Student: The target is a DUF3291 domain-containing protein from a Candidatus Bathyarchaeota archaeon: MVEARWISFADVEPAREYLALITYLPRKRYWSTFSFIRQSNAVQKQLKGSRGLIGYSLRAQLLGKKAWTVSVWEDERALIEFVGKSPHVDTMKNVGLGAERKFVRWKLLGSDIPPKWEDALAHLS

The starting nanobody, numbered sequentially along its chain, is: QVQLVESGGGLVQAGGSLRLSCAASGFTDDNELYYWYRQAPGKEREWVAAISYTGGTTEYADSVKGRFTISRDNAKNTVYLQMNSLKPEDTAVYYCYVFSSRGYWGQGTQVTVSA

Predicted structure:
Amino acid sequence: MVEARWISFADVEPAREYLALITYLPRKRYWSTFSFIRQSNAVQKQLKGSRGLIGYSLRAQLLGKKAWTVSVWEDERALIEFVGKSPHVDTMKNVGLGAERKFVRWKLLGSDIPPKWEDALAHLS
Amino acid sequence: QVQLVESGGGLVQAGGSLRLSCAASGFTDDNELYYWYRQAPGKEREWVAAISYTGGTTEYADSVKGRFTISRDNAKNTVYLQMNSLKPEDTAVYYCYVFSSRGYWGQGTQVTVSA
């Protein structure tokens, strides 16, 4: 497993509720360190400047085909806007890639941000 | 099995109105997000409007804000796009998109706005 460090864009209030999203990103080819860095840069470009983004991280199976993103949003409105504008949410077709991707959302308190990867991944099972 | 069927497209004069429908079936989760997208000839598909499963949260692209209204009929599992004050630049194929555990697209419905 390789993972990027949590990148924070905003302060959190410990008792305030936030909205997390985990996205499962299966790949046809194995992940390498090189392909992970490329994908990290692509995801960062997609997320940069998004309204209401609190923070995010990425994780992949080195020499495997699985990867995930976890992001935390101020509220549902911010998440809705991000999904609508984001190219990583297969907006062109639901053929193949769209059918394999999984998305799960859950609520968490500011005191639980950044979410632990083991907790975030448990939402996909 | 998930199905999305758009309807309500057609030809309308500028300043007119149309109401699009997206009948959604086969979803088992109660956390879907519903979107309308559109694609004009030679352009990339763009987001237009979104509504949460509960209908409690709506969002619009700046280009349609104040003219278009997204809504959902819970009993019919149908999402609507009310399009008012239509302009020629609103001419496009309009697509329903559902974001749930996966992303799902409809086949699209044509809207043509004449000058």
């Amino acid at each position: 497993m390789v993972e990027a460090r949590w990148i924070s864009f905003a302060d959190v209030e410990p008792a305030r509720e936030y909205l997390a999203l985990i996205t499962y990103l299966p790949r046809k080819r194995y992940w390498s360190t090189f392909s992970f860095i490329r994908q990290s840069n692509a995801v960062q470009k997609q997320l940069k400047g998004s309204r209401g983004l609190i923070g995010y991280s990425l994780r992949a199976q080195l020499l495997g085909k699985k990867a995930w993103t976890v992001s935390v949003w101020e509220d549902e409105r911010a998440l809705i806007e991000f999904v609508g504008k984001s190219p990583h949410v297969d907006t062109m077709k639901n053929v193949g890639l769209g059918a394999e991707r999984k998305f799960v959302r859950w609520k968490l308190l500011g005191s639980d941000i950044p979410p632990k990867w083991e907790d975030a991944l448990a939402h996909l099972s | 099995q998930v199905q999305l069927v758009e309807s309500g497209g057609g030809l309308v004069q500028a300043g007119g109105s149309l109401r699009l429908s997206c009948a959604a079936s086969g979803f088992t989760d109660d956390n879907e997000l519903y979107y309308w997208y559109r694609q004009a000839p030679g352009k990339e598909r763009e987001w237009v409007a979104a509504i949460s499963y509960t209908g409690g949260t709506t969002e619009y692209a700046d280009s349609v804000k104040g003219r278009f209204t997204i809504s959902r009929d819970n009993a019919k599992n149908t999402v609507y796009l009310q399009m008012n004050s239509l302009k020629p630049e609103d001419t496009a194929v309009y697509y329903c998109y559902v974001f749930s555990s996966r992303g799902y697209w409809g086949q699209g419905t044509q809207v043509t706005v004449s000058a």

Tutor: All structures and effects of substitutions here are computed predictions, not measurements.

Student: Can I order S100→A with Y104→K without worrying about losing binding?

Tutor: No, predicted binding drops. In CDR3, position 100 only grazes the target's F103 as serine or alanine, and position 104 has no stable target contact as tyrosine or lysine. The contacts don't explain the loss, and the starting design remains the parent, our best so far.

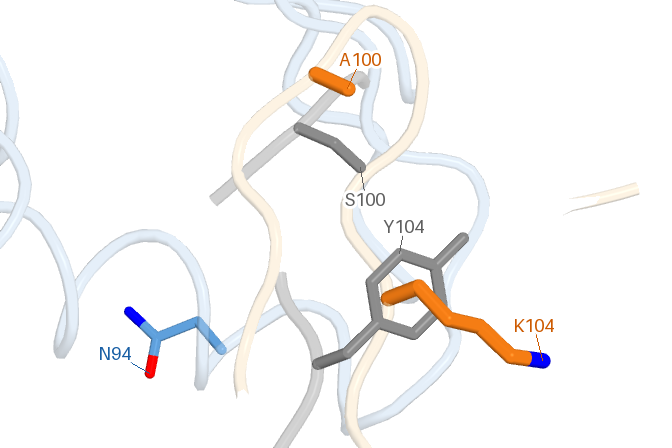
S100→A and Y104→K, with old side chains in gray, new ones in orange and the target's N94 in blue. Dashes in these pictures mark polar contacts in a single prediction; some don't hold up in repeat predictions, and the text doesn't count them.

Student: Does Y35→G with F99→L cost us anything in binding?

Tutor: Yes, a large loss is predicted. In the parent, Y35 of CDR1 lies against the target's I80, V83 and G84 and hydrogen-bonds to the I80 backbone, while F99 of CDR3 meets target V83 and F103. The variant cannot be placed reliably. Removing both rings probably hollows out the interface, though their shares can't be separated.

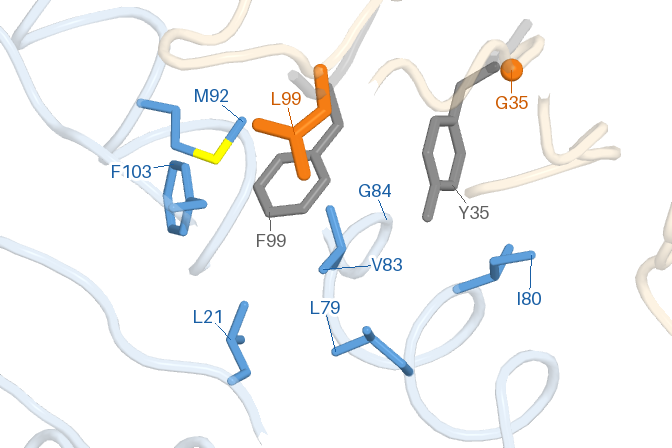
Y35→G and F99→L, with target residues including I80, V83, G84 and F103.

Student: Where does S100→F land relative to the parent?

Tutor: Below it in predicted binding. Like serine, the ring only brushes the target's F103, so its bulk buys no real packing. Elsewhere, binder Y35 gains a hydrogen bond to the target's G84 backbone, and binder T57 packs against target E76, leaving the decline unexplained.

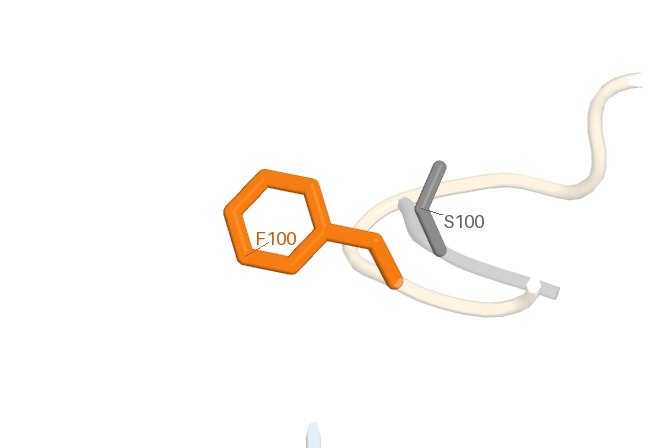
S100→F, with no target residue near enough to draw.

Student: What is the expected binding outcome of E59→D?

Tutor: Probably unchanged, so the parent stays. This CDR2 residue keeps its salt bridge to the target's R77, but the shorter aspartate stops packing against R77 and I80 and sits near the target's like-charged E81. Binder N31 gains a hydrogen bond to target R105. The charge pairing may matter more than side-chain length.

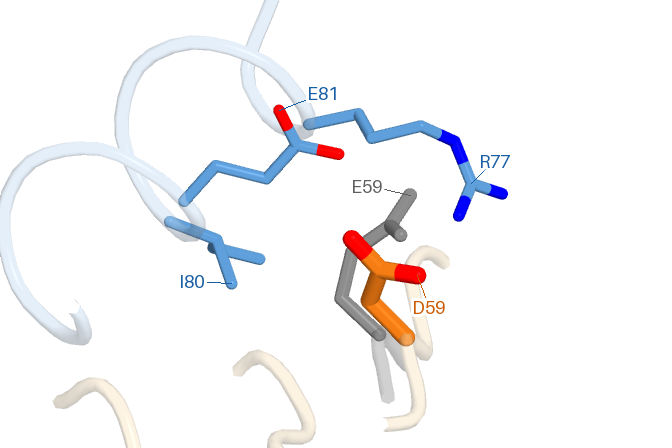
E59→D beside the target's R77, I80 and E81.

Student: Can I make S100→D without sacrificing binding?

Tutor: Yes, binding is predicted to hold steady, though it isn't adopted. Aspartate skims the target's F103 just as serine does. Given the alanine and phenylalanine trials, this position may prefer a polar residue, but the contacts don't show why.

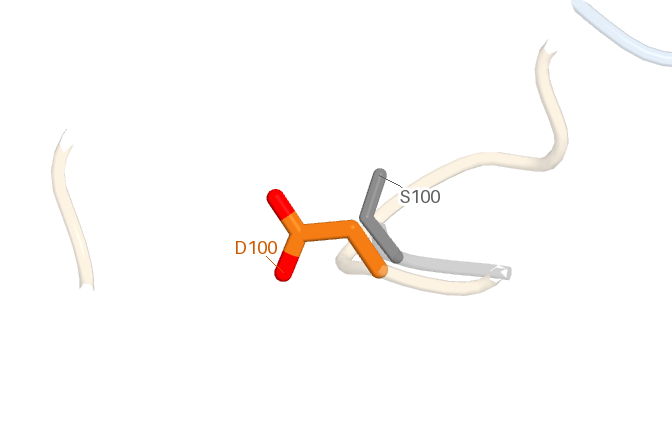
S100→D, with no target residue within drawing distance.

Student: Does R102→S cost us any binding?

Tutor: No cost is predicted, and no gain, so R102 stays. This CDR3 arginine hydrogen-bonds to the backbone of the target's A99, whereas serine bonds to the backbone of its G98 and R101. One polar attachment seems to replace another.

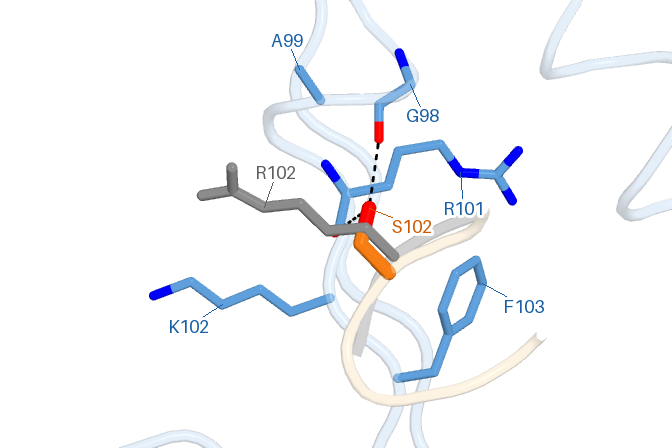
R102→S with the target's G98, A99, R101, K102 and F103.

Student: Where does S52→H stand against the parent?

Tutor: On par in the prediction, so it isn't kept. In CDR2, serine scarcely reaches the target's E76 and I80. The longer histidine rests against E76 and hydrogen-bonds to it, a reminder that added contacts need not improve a design.

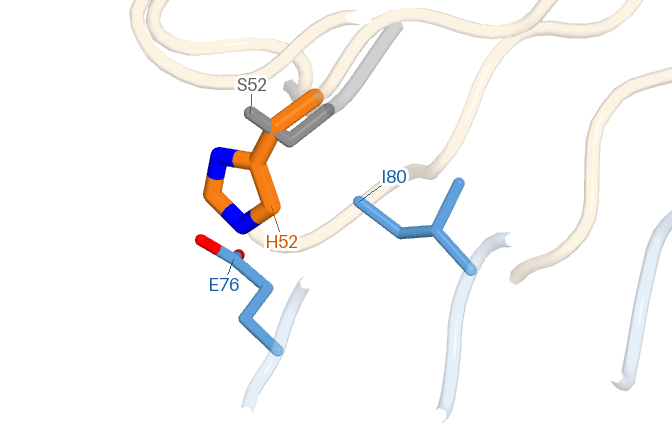
S52→H near the target's E76 and I80.

Student: What should I expect from L33→R with Y35→F?

Tutor: Much weaker predicted binding, with no dependable bound arrangement. The parent's L33, in CDR1, leans on the target's I80 and R105. Arginine would bring positive charge near R105, while phenylalanine lacks the hydroxyl that bonds to the I80 backbone. Either substitution could be responsible.

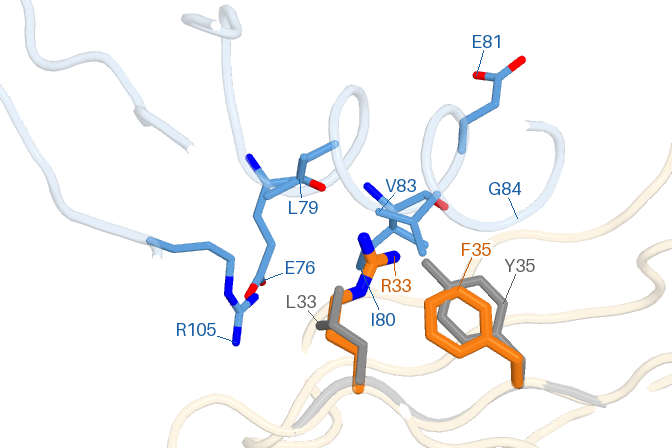
L33→R and Y35→F laid onto the parent's pose, with target residues including I80, V83, G84 and R105.

Student: Can I order T58→Q without risking binding?

Tutor: Yes, modelled binding holds, and the parent stays. This CDR2 residue hydrogen-bonds to the target's R77 through its own backbone in both versions, which probably explains the tolerance. Binder N31 also picks up packing against target R105.

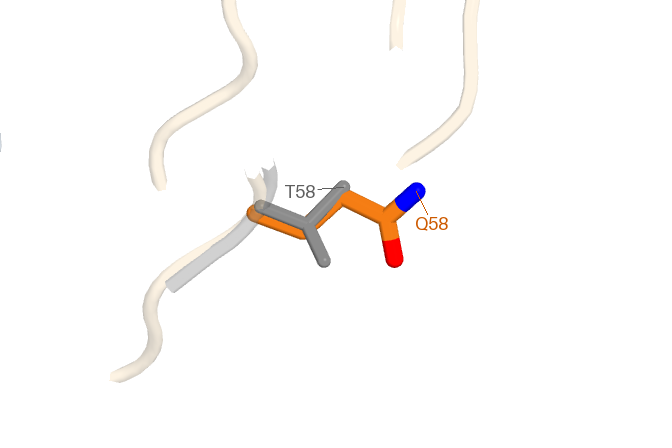
T58→Q, with no target residue close enough to show.

Student: Is there a binding cost to Y35→V with Y97→R?

Tutor: Yes, a heavy one is predicted, and the variant's placement is uncertain. Valine lacks tyrosine's reach and its hydrogen bond to the target's I80 backbone. In the framework, arginine puts a charge where Y97 rests on the target's nonpolar V89. Both are plausible causes.

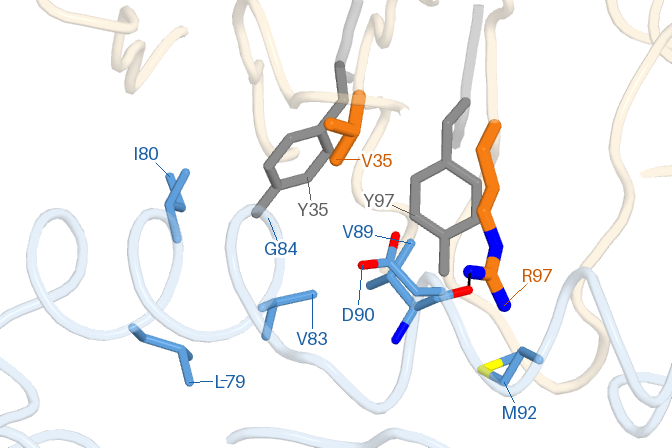
Y35→V and Y97→R, with target residues including I80, V83, G84 and V89.

Student: Where does G103→D with Y104→N land relative to the parent?

Tutor: Above it in predicted binding, making this the new parent. In CDR3, glycine only brushes the target's G98 and F103, whereas aspartate forms a salt bridge with target R101 and packs against F103. Binder position 104 still has no lasting contact. The pose shifts, and binder N31 gains packing against target R105. The salt bridge is an appealing explanation, but neither substitution is tested alone.

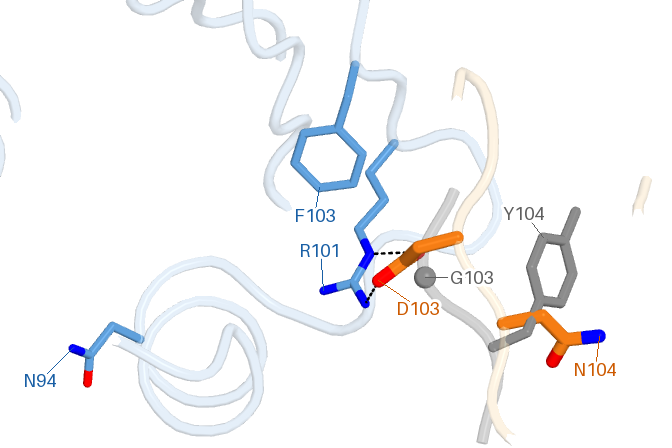
G103→D and Y104→N with the target's N94, R101 and F103.

Student: What is the expected outcome of L33→W?

Tutor: Improved predicted binding, so it joins D103 and N104 in the parent. Leucine touches the target's I80 and R105; tryptophan keeps both and extends to L19, E76 and L79. Its broad ring appears to fill a partly hydrophobic space between helix and strands. Binder F99 gains contact with target R105, while binder E59 loses its packing against I80.

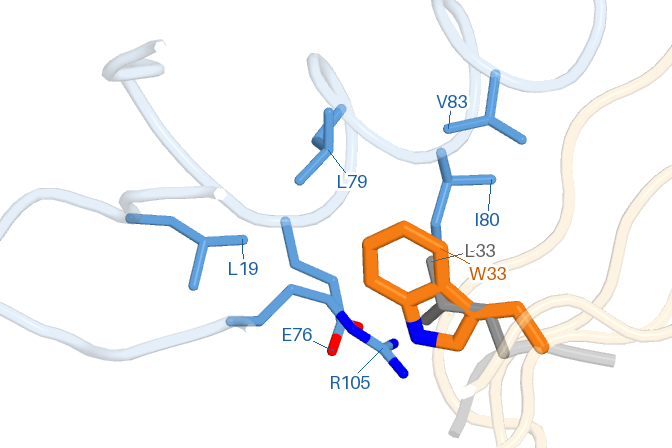
L33→W among the target's L19, E76, L79, I80, V83 and R105.

Student: Can I order Y35→S without worrying about binding?

Tutor: No, predicted binding falls sharply, and no convincing complex emerges. This trial isolates position 35. Serine keeps a hydroxyl but is probably too short to reach the target's I80 backbone, and it has no ring to cover I80, V83 and G84.

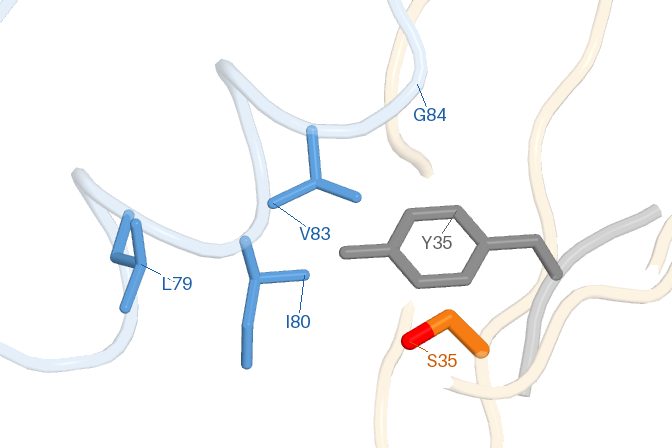
Y35→S with the target's L79, I80, V83 and G84.

Student: Does N31→G with Y35→E cost us anything?

Tutor: Yes, much of the predicted binding is lost, along with a trustworthy pose. The parent's N31, in CDR1, packs against the target's R105 and bonds to it through its own backbone. Glycine removes that side chain, while glutamate puts a charge where tyrosine covers the largely nonpolar target patch around I80. Given Y35→S, losing the tyrosine could suffice.

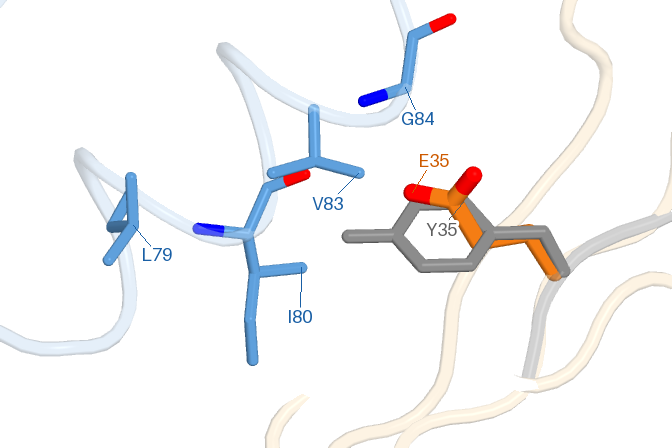
Y35→E laid onto the parent's pose, with the target's L79, I80, V83 and G84.

Student: How does N31→L with S101→Y compare with the parent?

Tutor: It is predicted to land far below, without a reliable docking position. In the parent, S101 of CDR3 makes a backbone-to-backbone hydrogen bond with the target's F103. A bulky tyrosine might disrupt that close approach, or leucine might disturb position 31's contacts with target R105. The trial can't distinguish them.

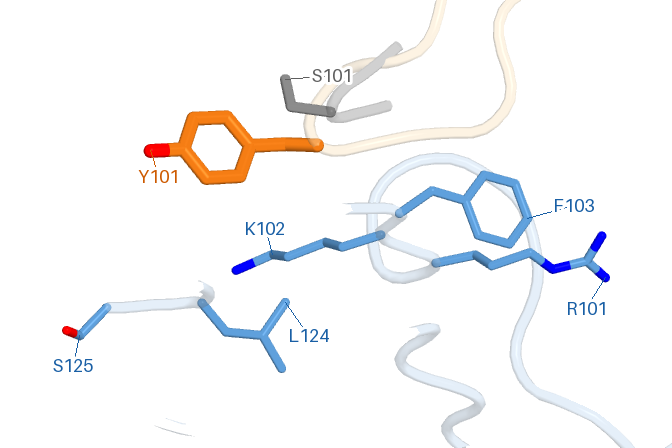
S101→Y with target residues including R101, K102 and F103.

Student: What binding outcome is expected for S52→W?

Tutor: Greatly diminished predicted binding, so the parent stays. Serine lightly touches the target's E76 and I80, and the variant's pose is too uncertain to assign contacts. Since histidine is tolerated, there may be room for one ring but not two, although that trial predates W33, which occupies the same patch.

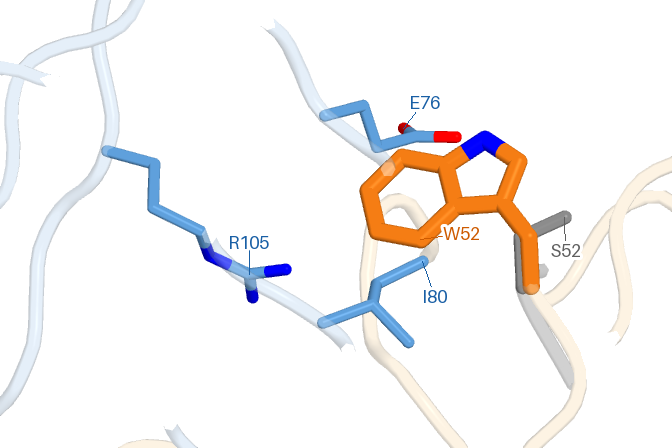
S52→W laid onto the parent's pose, with the target's E76, I80 and R105.

Student: Which design comes out best overall?

Tutor: The one carrying L33→W, G103→D and Y104→N. Its predicted binding is far better than the start's, with moderate confidence in the interface: QVQLVESGGGLVQAGGSLRLSCAASGFTDDNEWYYWYRQAPGKEREWVAAISYTGGTTEYADSVKGRFTISRDNAKNTVYLQMNSLKPEDTAVYYCYVFSSRDNWGQGTQVTVSA

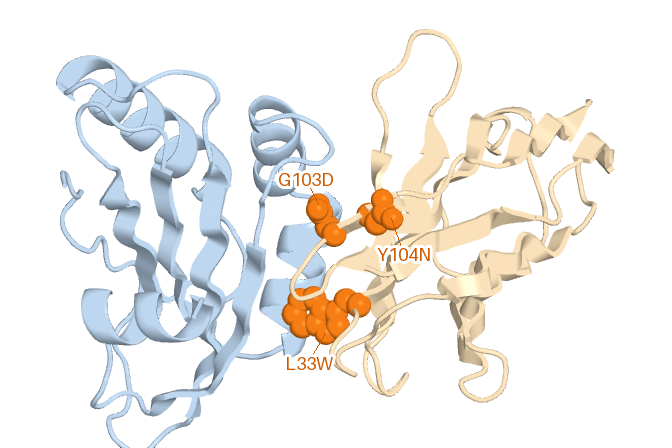
The final complex, with the target pale blue, the binder pale orange and the side chains from L33→W, G103→D and Y104→N as orange spheres.

Student: So what does this target want from a binder?

Tutor: The predictions favor an aromatic core. Binder Y35 covers the target helix at I80, V83 and G84 and bonds to its backbone, W33 spans from that helix to L19 and R105, and F99 meets target L21, V83, F103 and R105. The framework's Y37 and W47 add packing around target G84.

Polar contacts surround this core. Acidic side chains at binder positions 59 and 103 pair with the target's R77 and R101, and binder T57 hydrogen-bonds to target E76. The backbones of binder N31, T58 and S101 bond to target R105, R77 and F103, respectively.

The predictions argue against replacing the binder's Y35, or placing tryptophan at 52 or phenylalanine at 100. Arginine at 33 or 97, leucine at 31 or 99 and tyrosine at 101 are also suspect, though each appears only alongside another substitution.